The target is the vacuolar protein sorting-associated protein 11 homolog from Acropora digitifera.

Target sequence, possibly a single domain: MHHFKAGILYLYEKAKLYQQILHYHMEQNEYGHVIDTCKKYGNLDTSLWVQALSYFARRETDCRSQIMEVLSHIDRGNLMSPLLVLQNLAHNSTATLAVVKDYIIHRLQLEDELIASDERYIRQYREESEKMRKEIRELKTRCVDRATVRIEERQPIAGLASDR

Starting nanobody, numbered sequentially like the target: EVQLAESGGGLVEPGGSLRLSCAASGRTNGIKSMGWGRQAPGKQRELVATITRRGRTDYVDSVKGRFTISRDNAKNTVYLQMNSLKPEDTAVYYCNAKLVELFEPPTESWGQGTQVTVSS

Structure prediction before any mutation:
Amino acid sequence: MHHFKAGILYLYEKAKLYQQILHYHMEQNEYGHVIDTCKKYGNLDTSLWVQALSYFARRETDCRSQIMEVLSHIDRGNLMSPLLVLQNLAHNSTATLAVVKDYIIHRLQLEDELIASDERYIRQYREESEKMRKEIRELKTRCVDRATVRIEERQPIAGLASDR
Amino acid sequence: EVQLAESGGGLVEPGGSLRLSCAASGRTNGIKSMGWGRQAPGKQRELVATITRRGRTDYVDSVKGRFTISRDNAKNTVYLQMNSLKPEDTAVYYCNAKLVELFEPPTESWGQGTQVTVSS
């Protein structure tokens, strides 16, 4: 069994079948090897990162740390649009909900999504966020003070990056 | 990581003008805002002008009305138009970029600096 595993993966690598390597580790639930495969071959096939995000987001076990690591690489490399990221994380698990909140805050900070007419709501959101944010104090404090239904309808990247 | 390349410094007479440029390269998609700081001899560096991705600007009071920051998003370049220069504006001017990383503390990047001297 062990020798067949190493032999099969070696053949996949020589044949440049990187998706097969990824799927092999996914079938075995080898989370670290899934991420390592993306790190090793993701420059050759960027779709590996996207597949890994979808895979971890759908696990029954709590894969929050794996989702965070994969998503950091996706965001740093600009490999997925924010809309597609949110679609992949639209699984109502505890792991994905926590990550979605942090991801949205990050995108709002990056796009500076403050609406002057909503300063009242921003102040309320900031106060609530400050009570929760002890661990992330180094993040930009200006960016955490927005929260409305209208703001949720705006995709941080699609609505703001294209126009100004 | 982000690299910042400054240009445009020099010597100018009081009342004159200079235009500084700063081009950003590397991982520019993480840049939240860009700006200019300055450090006069014997003083701490201070941010004097900033501009966000959406083009919102902010200035310290001492340069309001005289300095204008602008951005060319297509070139990832920011400019500082400095008019009505005074001797107290003499400093090394540094380009600044504030970066946000998902799940990481925010960071800053600074350029190498360009000397601006306002003297008769």

All structures here are modelled, and every effect on binding is a prediction, not a measurement.

## Positions 52 and 104

Is glycine in place of both Thr52 and Glu104 an upgrade? No, it is a predicted downgrade. In the nanobody's CDR2, Thr52 rests against the target's Asp112, whereas glycine only grazes nearby Glu113. Position 104, in CDR3, has no steady contact either way. New contacts elsewhere, with the target's Asn78 and Glu111, apparently cannot offset the lost packing or looser loops.

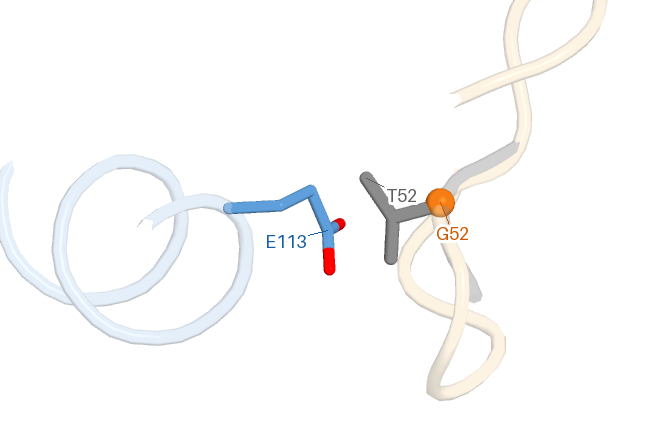
Glycine in place of Thr52 beside the target's Glu113, with old side chains gray, new ones orange and target residues blue. Only one of the repeated predictions is pictured each time, with dashes for its possible hydrogen bonds; the text follows the consensus of the predictions, so the two can differ.

## Positions 98, 102 and 103

What is the verdict on leucine in place of Lys98, isoleucine in place of Leu102 and tyrosine in place of Phe103? Very unfavourable: predicted binding falls sharply, with no reliable pose. In the incumbent, the best design so far, Lys98 makes no steady contact, but its CDR3 neighbours do. Leu102 nestles against the target's Leu71, Asp75, Tyr103 and His106, and Phe103 against its Met68, Leu71 and Asp102. This helical patch may tolerate little reshaping, though no single mutation can be blamed.

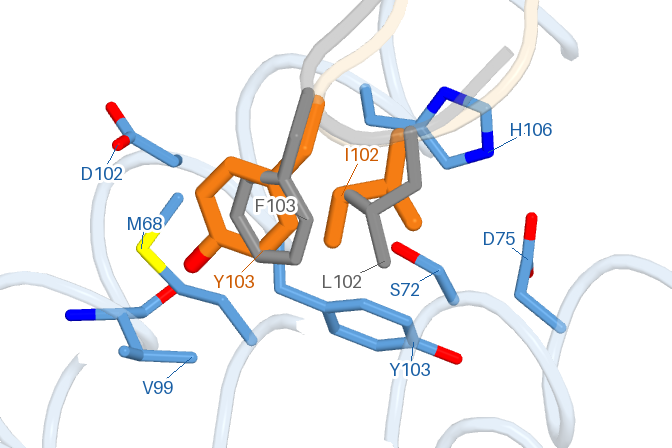
Isoleucine in place of Leu102 and tyrosine in place of Phe103, overlaid near the target's Met68, Asp75, Asp102 and His106.

## Position 27

What does proline in place of Arg27 do to target engagement? Probably little. Both side chains lie against the target's Arg76, so this CDR1 contact seems not to need a charge. The nanobody's Val100 loses its packing on the target's Leu110, and the incumbent stays.

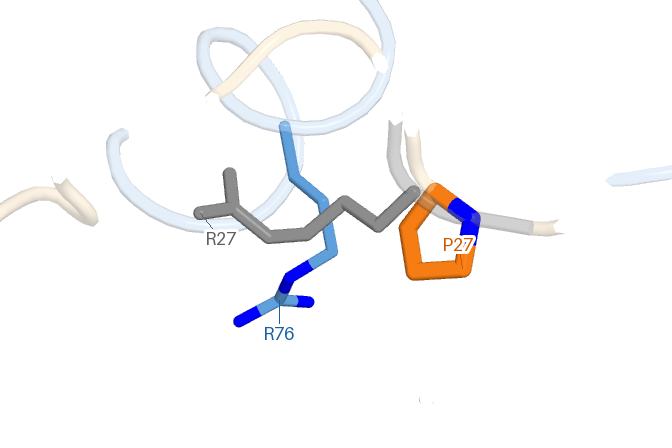
Proline in place of Arg27, beside the target's Arg76.

## Position 58

How does lysine in place of Asp58 affect the bound state? Its predicted stability is about the same, although the pose shifts. Neither residue holds a steady contact from this CDR2 position, which may be why reversing the charge matters so little.

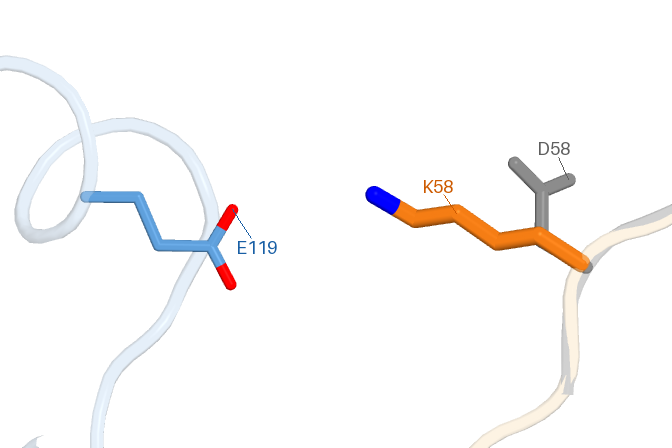
Lysine in place of Asp58, shown with the target's Glu119.

## Position 31

With serine in place of Ile31, does the nanobody bind more or less avidly? Far less avidly, the prediction says, and no convincing pose emerges. Ile31 only brushes the target's Leu110, too little to explain the drop. Its hydrophobic bulk may instead support CDR1.

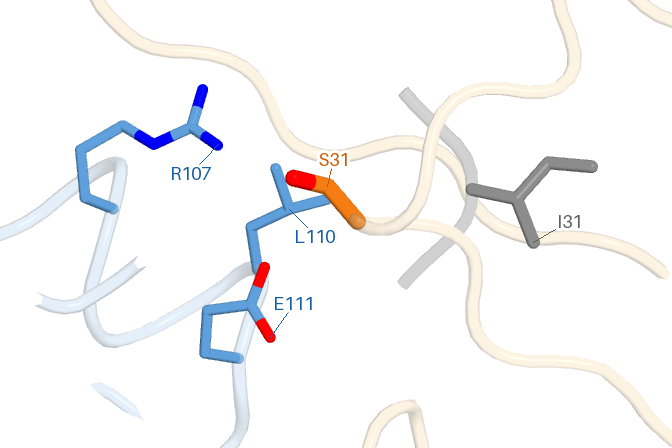
Serine in place of Ile31, overlaid near the target's Arg107, Leu110 and Glu111.

## Position 53

Is alanine in place of Arg53 likely to gain or lose affinity? It is predicted to lose a great deal, leaving no dependable pose. In CDR2, Arg53 lies against the target's Leu110. Alanine has neither its reach nor its charge, and either could matter.

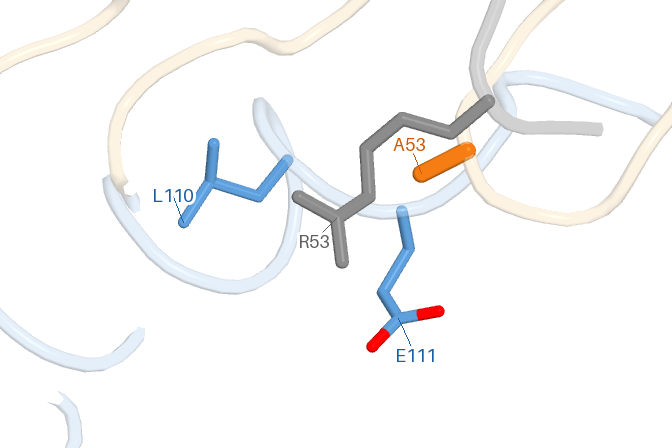
Alanine in place of Arg53, with the target's Leu110 and Glu111.

## Positions 32, 53 and 103

Is it an upgrade to put glycine in place of Lys32, phenylalanine in place of Arg53 and leucine in place of Phe103? No, it is a steep predicted downgrade, without a trustworthy pose. In CDR1, Lys32 only skims the target's Gln109 and Leu110, but the other two are established packing residues. Their replacements are hydrophobic, so greasiness alone seems insufficient, though the three effects cannot be separated.

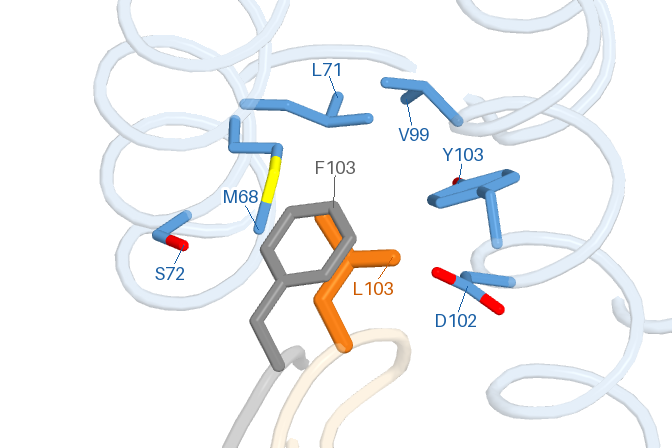
Leucine in place of Phe103, overlaid near the target's Met68, Leu71 and Asp102.

## Positions 31, 32 and 103

What verdict goes to threonine in place of Ile31, glutamate in place of Lys32 and lysine in place of Phe103? Strongly unfavourable: modelled binding plunges and the pose becomes uncertain. Lysine puts a charge where a ring meets the target's Met68 and Leu71, while position 31 again turns polar and position 32 reverses charge. Any of these could contribute.

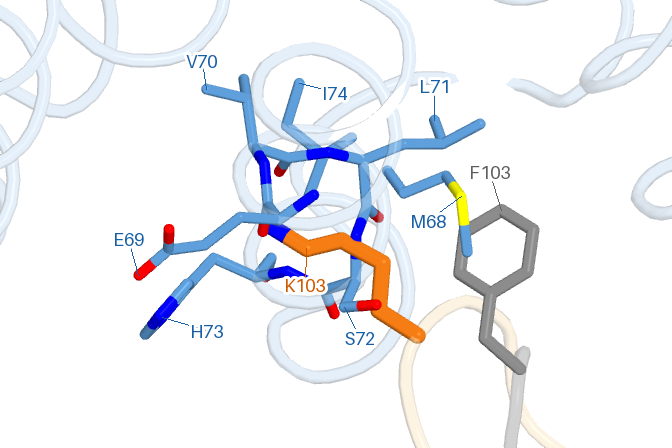
Lysine in place of Phe103, overlaid near the target's Met68, Leu71 and Ser72.

## Position 105

What follows for engagement from glycine in place of Pro105? Probably much weaker engagement, with no settled pose. Pro105 has no steady target contact, so contacts offer no explanation. Its rigid ring may hold CDR3 in a shape that flexible glycine cannot maintain.

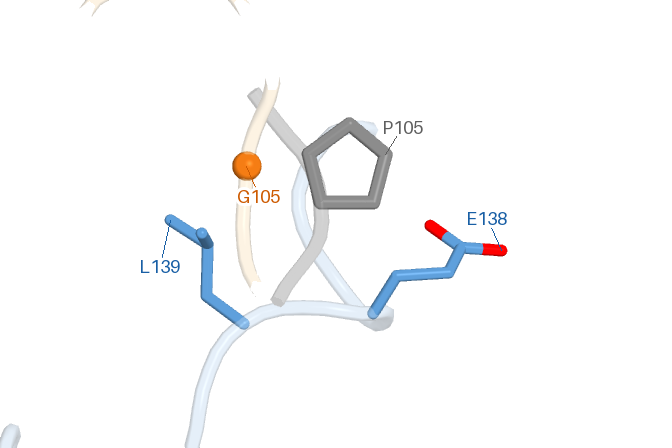
Glycine in place of Pro105, overlaid with the target's Glu138 and Leu139.

## Positions 30 and 104

How does the bound state respond to serine in place of Gly30 and tyrosine in place of Glu104? Its computed stability is essentially unaltered. Serine, like glycine, just brushes the target's Leu110 from CDR1, and tyrosine gains only a glancing touch on its Arg76. The pose shifts and the nanobody's Val100 slips off the target's Leu110. The incumbent remains the starting design.

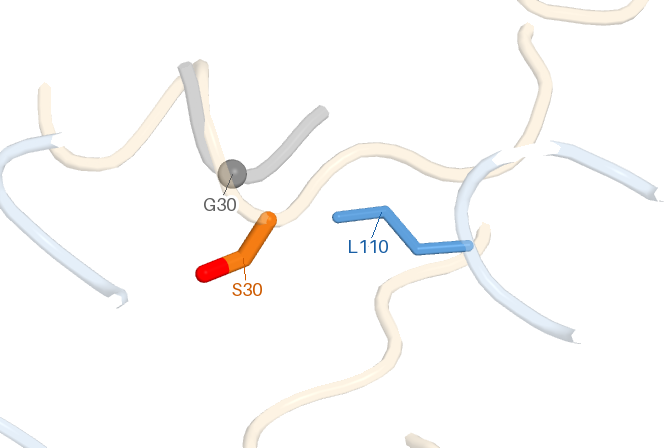
Serine in place of Gly30, beside the target's Leu110.

## Positions 27, 53 and 102

Is binding more or less avid with leucine in place of Arg27, lysine in place of Arg53 and proline in place of Leu102? Much less avid, by prediction, and no credible pose appears. Proline shortens a key packing side chain and constrains the CDR3 backbone, making it a plausible suspect. But lysine keeps arginine's charge without its shape, and none of the three mutations is isolated.

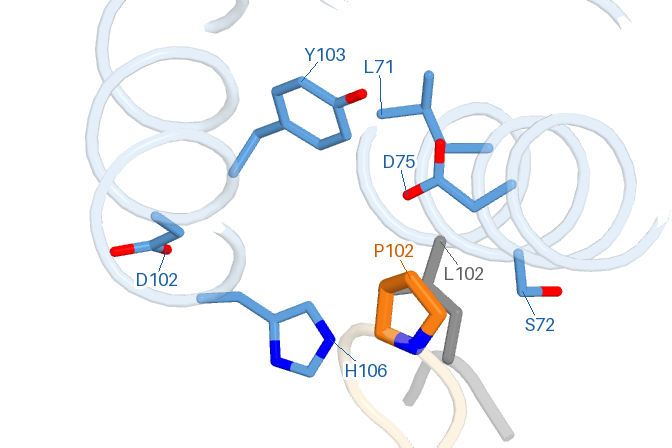
Proline in place of Leu102, with the target's Leu71, Asp75, Tyr103 and His106.

## Positions 27, 30 and 101

Should affinity rise or fall with proline in place of Arg27, asparagine in place of Gly30 and tyrosine in place of Glu101? It is predicted to rise, and this variant becomes the incumbent. In a shifted pose, Asn30 hydrogen-bonds to the target's Asp75, which glycine has no side chain to do. In CDR3, Tyr101 trades a salt bridge with the target's Arg76 for packing against it, and the nanobody's Glu104 takes over the bridge. Its Asn29 also settles against the target's Asn78.

Pro27, about neutral alone, now only grazes that arginine. The gain therefore probably involves position 30, position 101 or both.

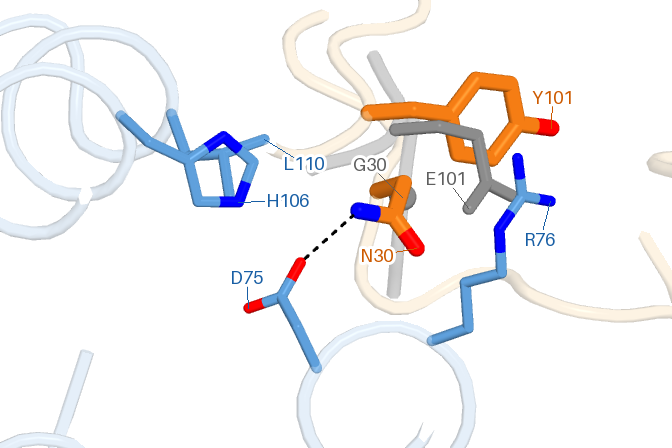
Asparagine in place of Gly30 and tyrosine in place of Glu101, with the target's Asp75 and Arg76.

## Position 53 again

Is leucine in place of Arg53 an upgrade? No, the models call it a downgrade. In the incumbent, Arg53 presses on the target's Leu110 and forms a salt bridge with its Glu111, despite lying near its positive Arg107. Leucine keeps only a faint touch on Leu110, and the pose shifts. As with alanine, losing length and charge seems costly.

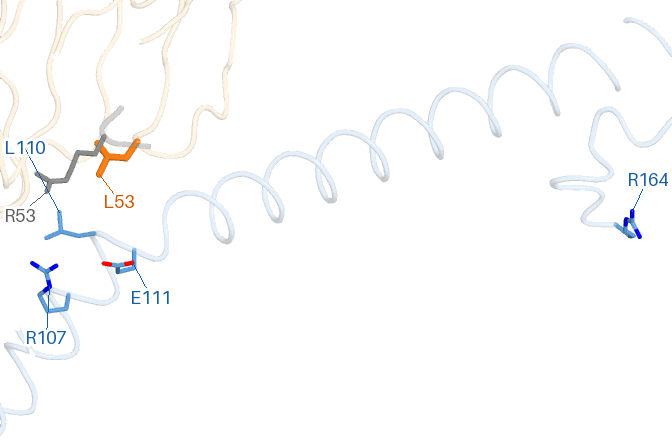
Leucine in place of Arg53, with the target's Arg107, Leu110 and Glu111.

## Position 100

What is the verdict on leucine in place of Val100? Favourable: predicted binding goes up, and the mutation is kept. Valine only skims the target's His106, Gln109 and Leu110, whereas leucine packs against the last two. One extra carbon apparently lets CDR3 close a gap. The nanobody's Arg53 also gains a hydrogen bond to the target's backbone at Leu110.

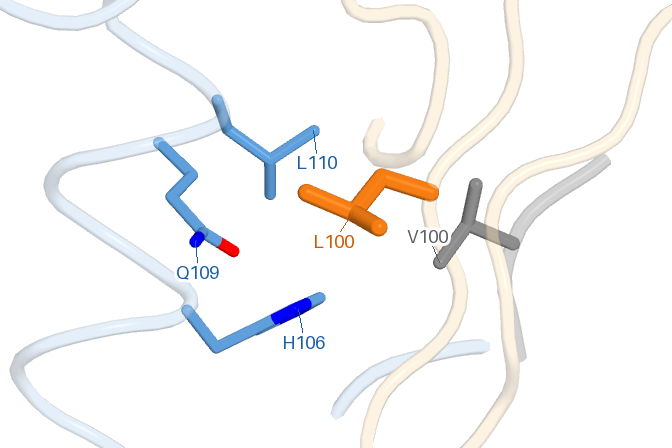
Leucine in place of Val100, with the target's His106, Gln109 and Leu110.

## Positions 33 and 52

What happens to engagement with threonine in place of Ser33 and tyrosine in place of Thr52? It probably strengthens, and both mutations carry forward. Position 33, in CDR1, stays without steady contact. Thr52 rested on the target's Asp112, while the larger tyrosine lies against its Glu113. The nanobody's Arg56 joins in, packing on that glutamate and hydrogen-bonding with it through backbone atoms.

These gains seem to outweigh losing Arg53's new hydrogen bond and the salt bridge from the nanobody's Arg54 to the target's Glu113. Tyrosine is the likelier contributor, but is not tested alone.

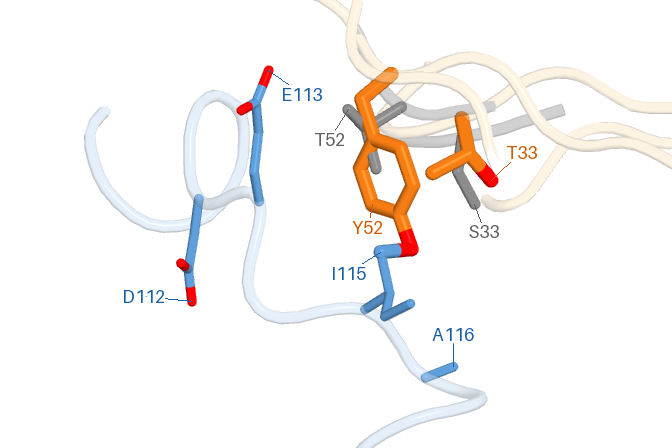
Tyrosine in place of Thr52 and threonine in place of Ser33, with the target's Asp112, Glu113 and Ile115.

## Positions 30 and 103

What do tyrosines in place of Asn30 and Phe103 do to the bound state? They are predicted to destabilise it greatly. Tyr30 keeps the hydrogen bond to the target's Asp75, adds one to its Arg107, and packs against its Asp75, Arg76 and Leu110. The nanobody's Tyr103 retains packing on the target's Met68 and Asp102 and hydrogen-bonds to the latter. Meanwhile, its Arg53 and Arg56 lose packing on the target's Glu111 and Ile115, respectively. With so much gained, the contacts do not readily explain the fall.

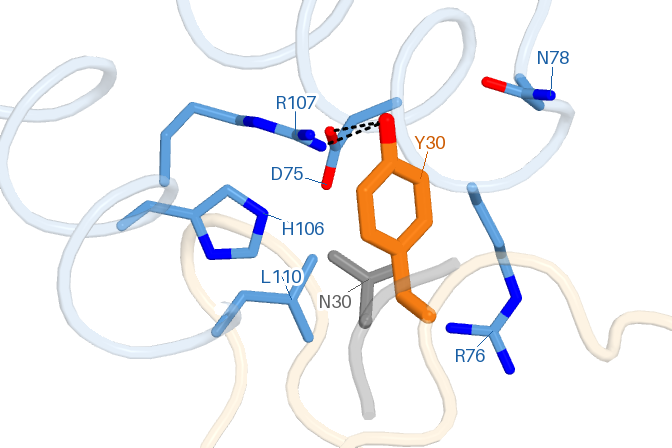
Tyrosine in place of Asn30, with the target's Asp75, Arg76, Arg107 and Leu110.

## What the target wants

The best design carries Pro27, Asn30, Thr33, Tyr52, Leu100 and Tyr101. It has a confidently modelled interface and far better predicted binding than the start.

Final sequence: EVQLAESGGGLVEPGGSLRLSCAASGPTNNIKTMGWGRQAPGKQRELVATIYRRGRTDYVDSVKGRFTISRDNAKNTVYLQMNSLKPEDTAVYYCNAKLLYLFEPPTESWGQGTQVTVSS

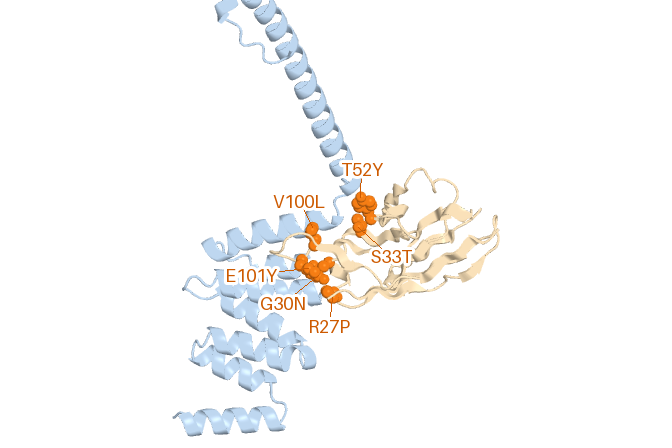
The final complex, with the target pale blue, the nanobody pale orange and its changed side chains as orange spheres.

The predictions favour a hydrophobic CDR3 on the target's helices: Leu100 against the target's Gln109 and Leu110, Leu102 against its Leu71, Asp75, Tyr103 and His106, and Phe103 against its Met68 and Asp102. Every variant altering the nanobody's Leu102 or Phe103 fares much worse, though always alongside other mutations.

Around that core, they favour a hydrogen-bonding Asn30 for the target's Asp75, and aromatic Tyr101 with acidic Glu104 for its Arg76. In CDR2, they favour long, positive Arg53 across the target's Leu110 and Glu111, and Tyr52 with Arg56 at its Glu113.

The predictions argue against replacing the nanobody's Arg53, making Ile31 small and polar, or loosening Pro105 to glycine. Residues with little target contact can still matter, and extra contacts do not guarantee better predicted binding.